# Tuning a helical minibinder against a STAS/SEC14 domain protein

The starting design was a 93-residue minibinder that lay with two helices against its target, a STAS/SEC14 domain-containing protein from Bacillaceae. All structures here were modeled, and every effect on binding should be read as a prediction rather than a measurement.

Target sequence: MIKFKTNNIENVIEIEVEGAIMEQDIKDFEHYFEEKKAEQGKINLLMVLNGVRYSTKGLIEDFKFDKNHWDDFNKIAVVSDKKWIEFGTKVMEIFPKVEVEHFNKDEREKALAWLQ

Starting binder: GVEEFEAGTDELLKFLDGLLKELKKKRAAGKDSSREAPDVALQVLKFLIWLNQTADDLLAAAKDDPEARKRVKEIQDKGSKRAFEIAFKVVSN

The two are predicted to dock like this:
Amino acid sequence: MIKFKTNNIENVIEIEVEGAIMEQDIKDFEHYFEEKKAEQGKINLLMVLNGVRYSTKGLIEDFKFDKNHWDDFNKIAVVSDKKWIEFGTKVMEIFPKVEVEHFNKDEREKALAWLQ
Amino acid sequence: GVEEFEAGTDELLKFLDGLLKELKKKRAAGKDSSREAPDVALQVLKFLIWLNQTADDLLAAAKDDPEARKRVKEIQDKGSKRAFEIAFKVVSN
């Protein structure tokens, strides 16, 4: 499930991810993302991950989204307490087209500051 | 179940193979592949996470079923082997 969070920061999209990511979750996020991209150009993203599981179809849609939109991101802050997510974020730093940084669960405000 | 795990693994690997094919096509043409290489690497990572999480769930559900456990591990091994082959081809240009 992907929840869109309202915040007072105009140039940051904030989402919270919990449990299973279904195909429709990715389609809903893509619709929202494209509206914001049309208004703002490149997107800064705050992702709060409370546990991530993909359905097969959800992962396929996530693959398609990433393929189509990788160049549309500026900064991505990932807030998580999962070690494998931290490792994956560090791996993505090898590919420098998008700035990706990991933050612990108690560091959400630090993540927001980094995105501004 | 186990049958859905195998079908899902095959479907996801087919998508990863498609991404690798696009990368190889650009490399063979001498074109810039700086976008495709990290995309393939990221999707391989996400696939491995899904593969291991799904296998763990099925193994936990099949504690007293040696045949099911064996089948789950076979599917997991197949997926892991192909994922590492794809990753190797991404880094070897």

Binder helix 1 rested on the target helix bearing I60, F63 and K67. Binder helix 2 ran from target D71 and F95 at one end, past M92 and W84, to target R53 at the other. Each mutant was made from the best design so far, called the template, and compared with it.

## The D71 edge and the nonpolar core

The first mutant carried R35→P, near the start of binder helix 2. The arginine had formed a salt bridge with target D71 and a hydrogen bond to the backbone of target K67. The swap was computed to be unfavorable. Proline still touched D71 but could make neither polar interaction, which probably explains the result. Farther away, binder L12 lost contact with target T56, and binder W50 lost its hydrogen bond to the backbone of target Y54.

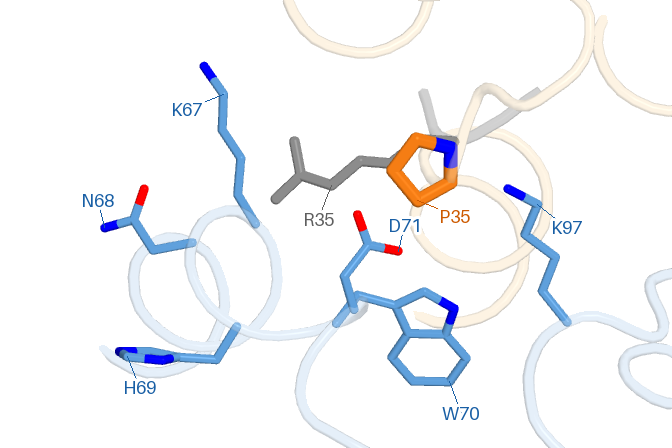
R35→P near target K67 and D71, with the old side chain in gray, the new one in orange and target residues in blue. Dashes in these pictures mark polar contacts in a single prediction; a bond that most other predictions lack is treated as absent in the text.

Midway along helix 2, L45→R replaced a leucine that lay against target G88. The calculation disfavored this mutant, and no reliable bound arrangement emerged. Glycine leaves a shallow patch on a helix that a nonpolar side chain can cover, and a long, charged one was probably a poor fit there.

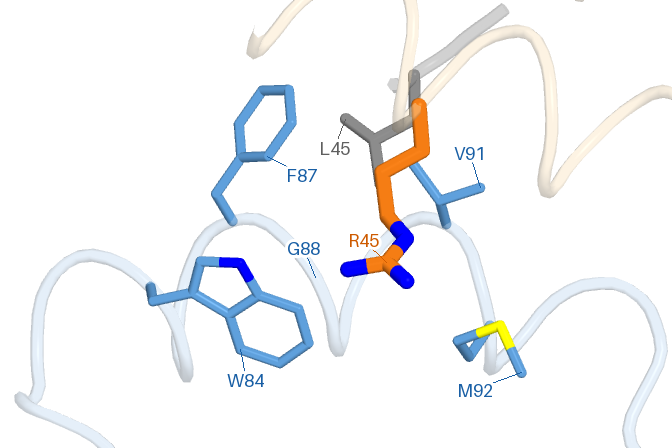
L45→R beside target G88, V91 and M92.

In helix 1, L12→H changed a leucine nestled among target T56, L59, I60 and F63. This was expected to hurt badly. The model could not place the binder with confidence, so the reason is a matter of inference: a flat, polar imidazole is an awkward substitute for leucine in such oily surroundings.

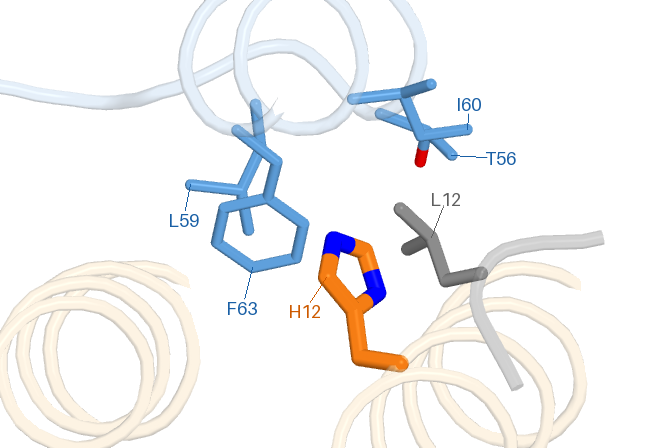
L12→H among target T56, L59, I60 and F63.

R35→E reversed the charge of the binder residue that paired with target D71. It was computed to be unfavorable. The glutamate found a salt bridge with target K97, but it also sat close to the negative D71. Both glutamate and proline had given up arginine's pairing with D71 and its backbone hydrogen bond, suggesting that this edge preferred a positive hydrogen-bond donor.

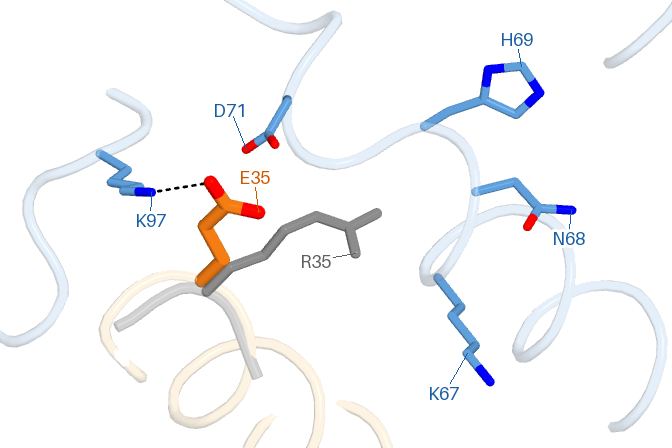
R35→E with target K67, D71 and K97.

## Along helix 2

Binder K46 lay against target L59 and formed salt bridges with target D62 and D66. The swap K46→F was disfavored by the calculation. The binder shifted, and the phenylalanine settled against target M47, L49 and Y54. In that position binder R35 approached target K42 and binder E36 approached target D71, both pairings of like charge. The lysine had probably helped hold the helix in register, a job the new nonpolar contacts did not take over.

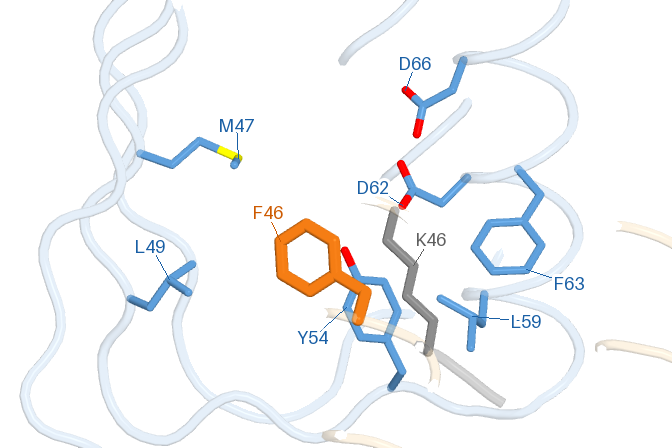
K46→F with target M47, L49, Y54, L59, D62 and D66.

At the far end of the helix, D57→F exchanged an aspartate that formed a salt bridge with target R53. The mutant was expected to hurt binding. An aromatic ring can stack against arginine, but this one found no lasting contact with the target, so a charge pair was apparently lost with nothing in return.

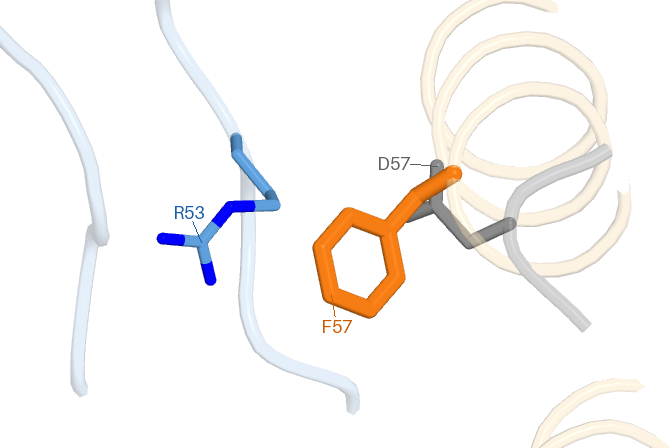
D57→F near target R53.

I49→L altered the branching of a binder side chain that rested on target W84. The calculation rated it about neutral, and the template kept isoleucine. Leucine retained W84 and also reached target V52, while binder L45 picked up target V91. Either nonpolar shape seemed to serve here, and the added contacts brought no clear predicted gain.

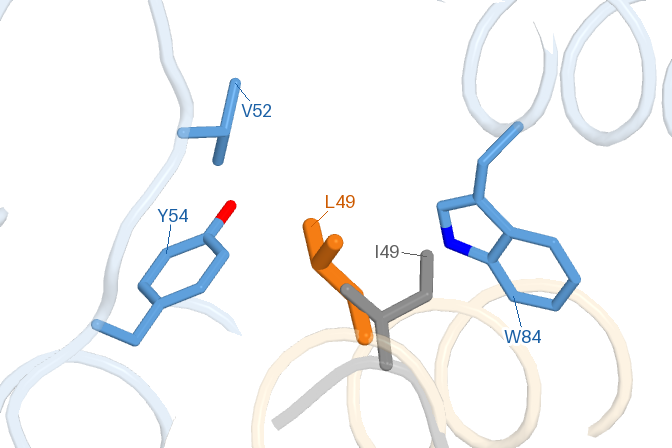
I49→L beside target V52 and W84.

The small binder residue A41 sat against target F95. Swapping it, A41→E, was computed to be unfavorable. The glutamate made no stable contact, and neighboring binder L42 lost touch with target M92. A larger, charged group probably could not sit as closely against the ring as alanine's methyl had.

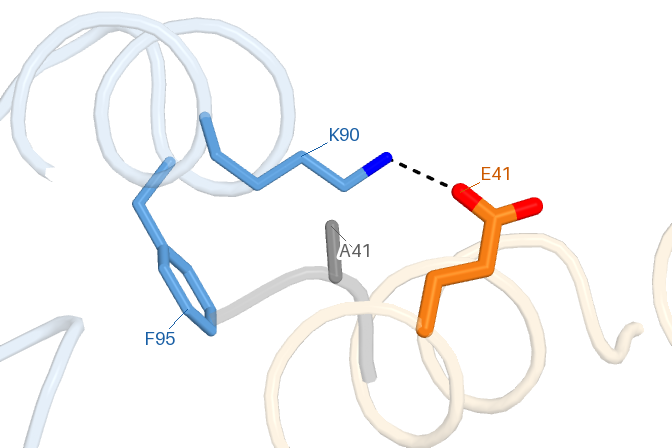
A41→E near target K90 and F95.

Q43→S shortened a binder glutamine that touched target F63 and donated a hydrogen bond to target D66. The calculation strongly favored this mutant, and it became the template. Serine kept the F63 contact and let go of D66. Elsewhere, binder D32 gained a salt bridge with target K97, and binder L45 reached target V91. The smaller side chain may have let the helix seat more comfortably, which would make the glutamine's hydrogen bond worth less than the room it took up.

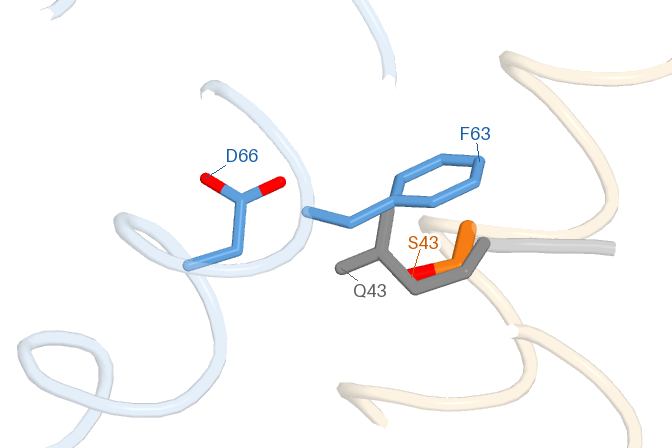
Q43→S beside target F63 and D66.

## Helix 1 and the G88 patch

With S43 in place, F15→Y added a hydroxyl to a binder ring that lay on target I60, F63 and K64. The swap was expected to hurt. Tyrosine kept the same neighbors, so its own contacts did not explain the outcome. However, binder L19 lost target K67, binder K46 lost target L59, and the salt bridge from binder D32 to target K97 disappeared, hinting that the hydroxyl disturbed the wider fit.

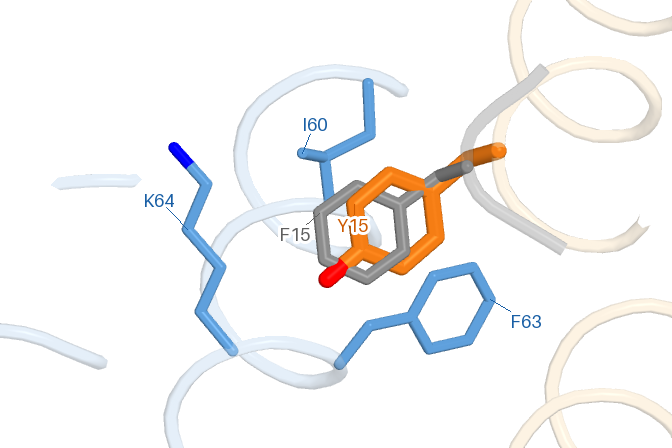
F15→Y against target I60, F63 and K64.

Farther along helix 1, E22→N replaced the glutamate that formed a salt bridge with target K67. This was computed to be highly unfavorable. The shorter, neutral asparagine had no persistent partner on the target. Pairing with that lysine probably required the negative charge, the reach of glutamate, or both.

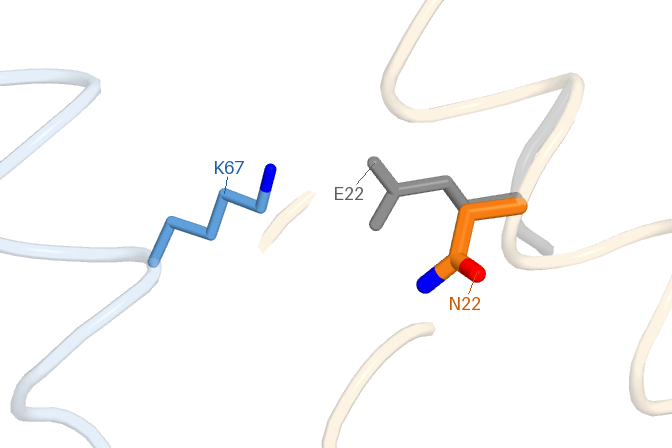
E22→N near target K67.

In the current template, binder L45 covered target G88, V91 and M92. L45→N was strongly disfavored by the calculation. Asparagine left that patch and touched target F87 instead, while binder D39 came close to the like-charged target D66, and binder D32 parted from target K97. Taken with the earlier arginine, this suggested that the site needed a nonpolar side chain, since both a charged and a neutral polar one fared worse.

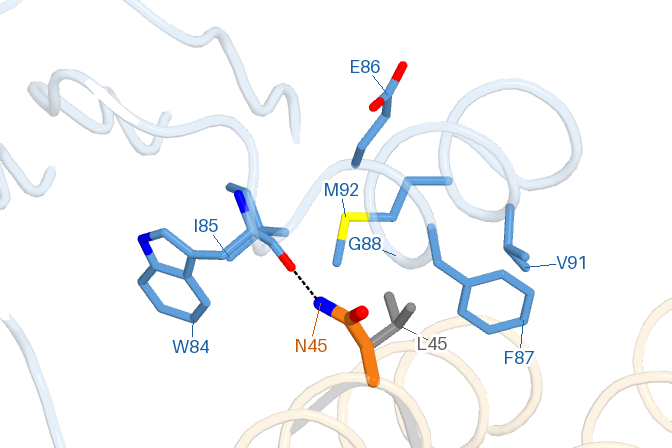
L45→N with target F87, G88, V91 and M92.

Binder L19 leaned on target K67, and the next mutant carried L19→Q. A large loss of binding was expected from it. Glutamine did not hold the contact, binder D32 and S34 both lost target K97, and binder L45 slipped off target V91. Lysine has a hydrocarbon stem that leucine can lie along, though such scattered losses suggest that L19 may also have supported the binder's own helix packing.

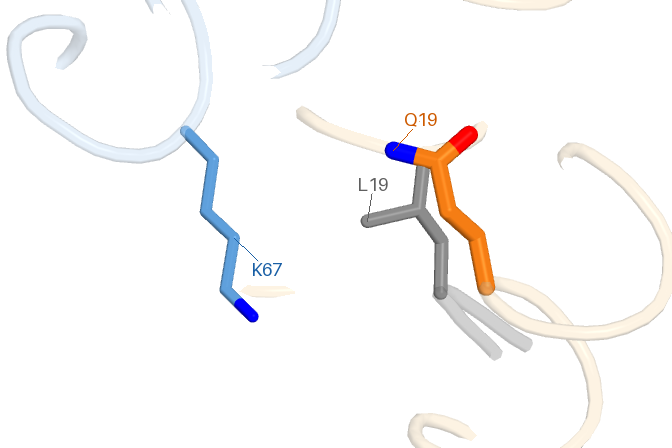
L19→Q near target K67.

## Around target D66 and F95

S43→D put a carboxylate on the binder where serine touched target F63. The swap was computed to be very unfavorable. Aspartate kept F63 but pressed against target D66, bringing negative charges together. Binder D39 also lost target K67, and binder D32 and S34 lost target K97. Across glutamine, serine and aspartate, the pattern suggested that this position was best kept both small and uncharged.

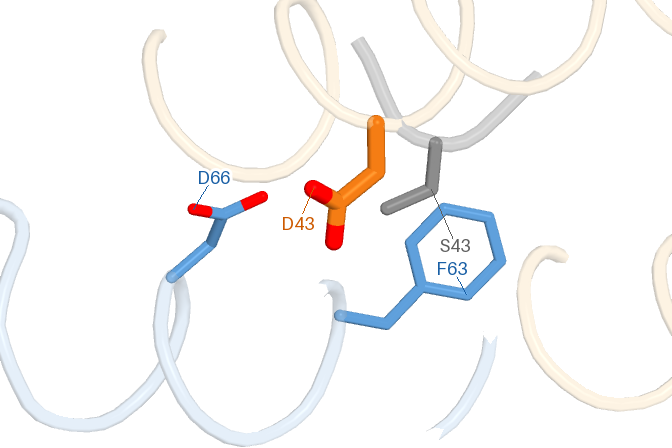
S43→D beside target F63 and D66.

One helical turn earlier, D39→T replaced a binder aspartate that rested against target K67. This swap was expected to help, and it was carried forward with S43 as the new template. Threonine touched both K67 and target D66, while binder S34 settled against target K97 and binder V90 reached target F95. Aspartate might look a natural partner for K67, but it had formed no salt bridge there, and removing its charge probably eased the approach to D66.

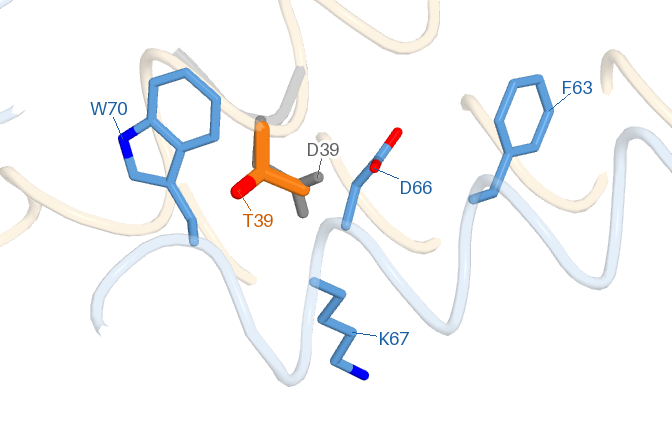
D39→T with target F63, D66, K67 and W70.

In binder helix 3, V90→F enlarged the valine that had just come into contact with target F95. The calculation disfavored it. The new ring made no consistent contact with the target, and binder A37 lost its own contact with F95. The extra bulk may have been more than this rim of the interface could accommodate.

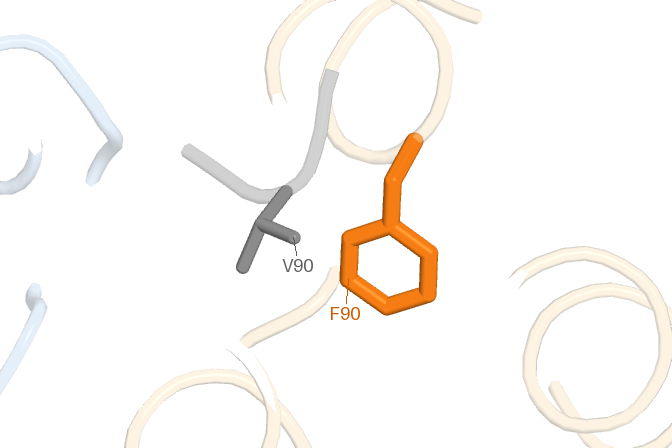
V90→F, shown with the old binder overlaid on the new pose and no target residue near enough to be drawn.

## The resulting interface

The best design overall combined Q43→S and D39→T. It was computed to be far more favorable than the starting design, and its interface was modeled with confidence.

Final binder: GVEEFEAGTDELLKFLDGLLKELKKKRAAGKDSSREAPTVALSVLKFLIWLNQTADDLLAAAKDDPEARKRVKEIQDKGSKRAFEIAFKVVSN

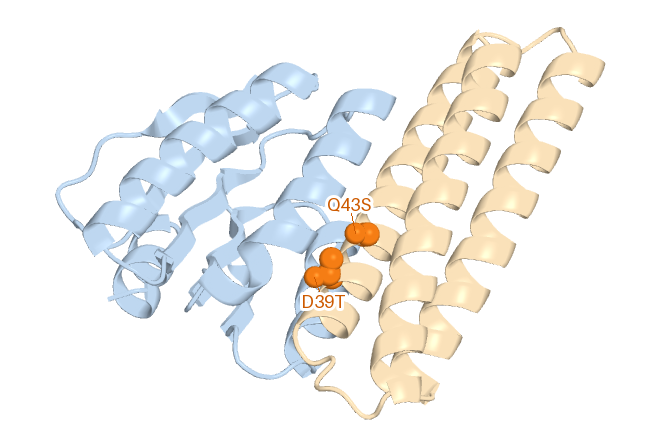
The whole final complex, with the target in pale blue, the binder in pale orange and the side chains that differ from the start as orange spheres.

For this target, the predictions favored a nonpolar center. Binder L12 and F15 covered the target surface around I60 and F63, and binder L45 covered target G88, V91 and M92. Leucine was also preferred to glutamine at binder position 19, while isoleucine and leucine served about equally at 49, against target W84. Beside target F95, the compact binder residues A41 and V90 were preferred to the larger ones tried.

Around that center, the predictions favored matched charges: binder R35 with target D71, binder K46 with target D62 and D66, binder E22 with target K67, and binder D57 with target R53. At binder positions 39 and 43, near target D66, they favored small, neutral side chains such as threonine and serine. They argued against polar groups in the nonpolar patches, acidic side chains crowding target D66 or D71, and trading an established salt bridge for an aromatic ring.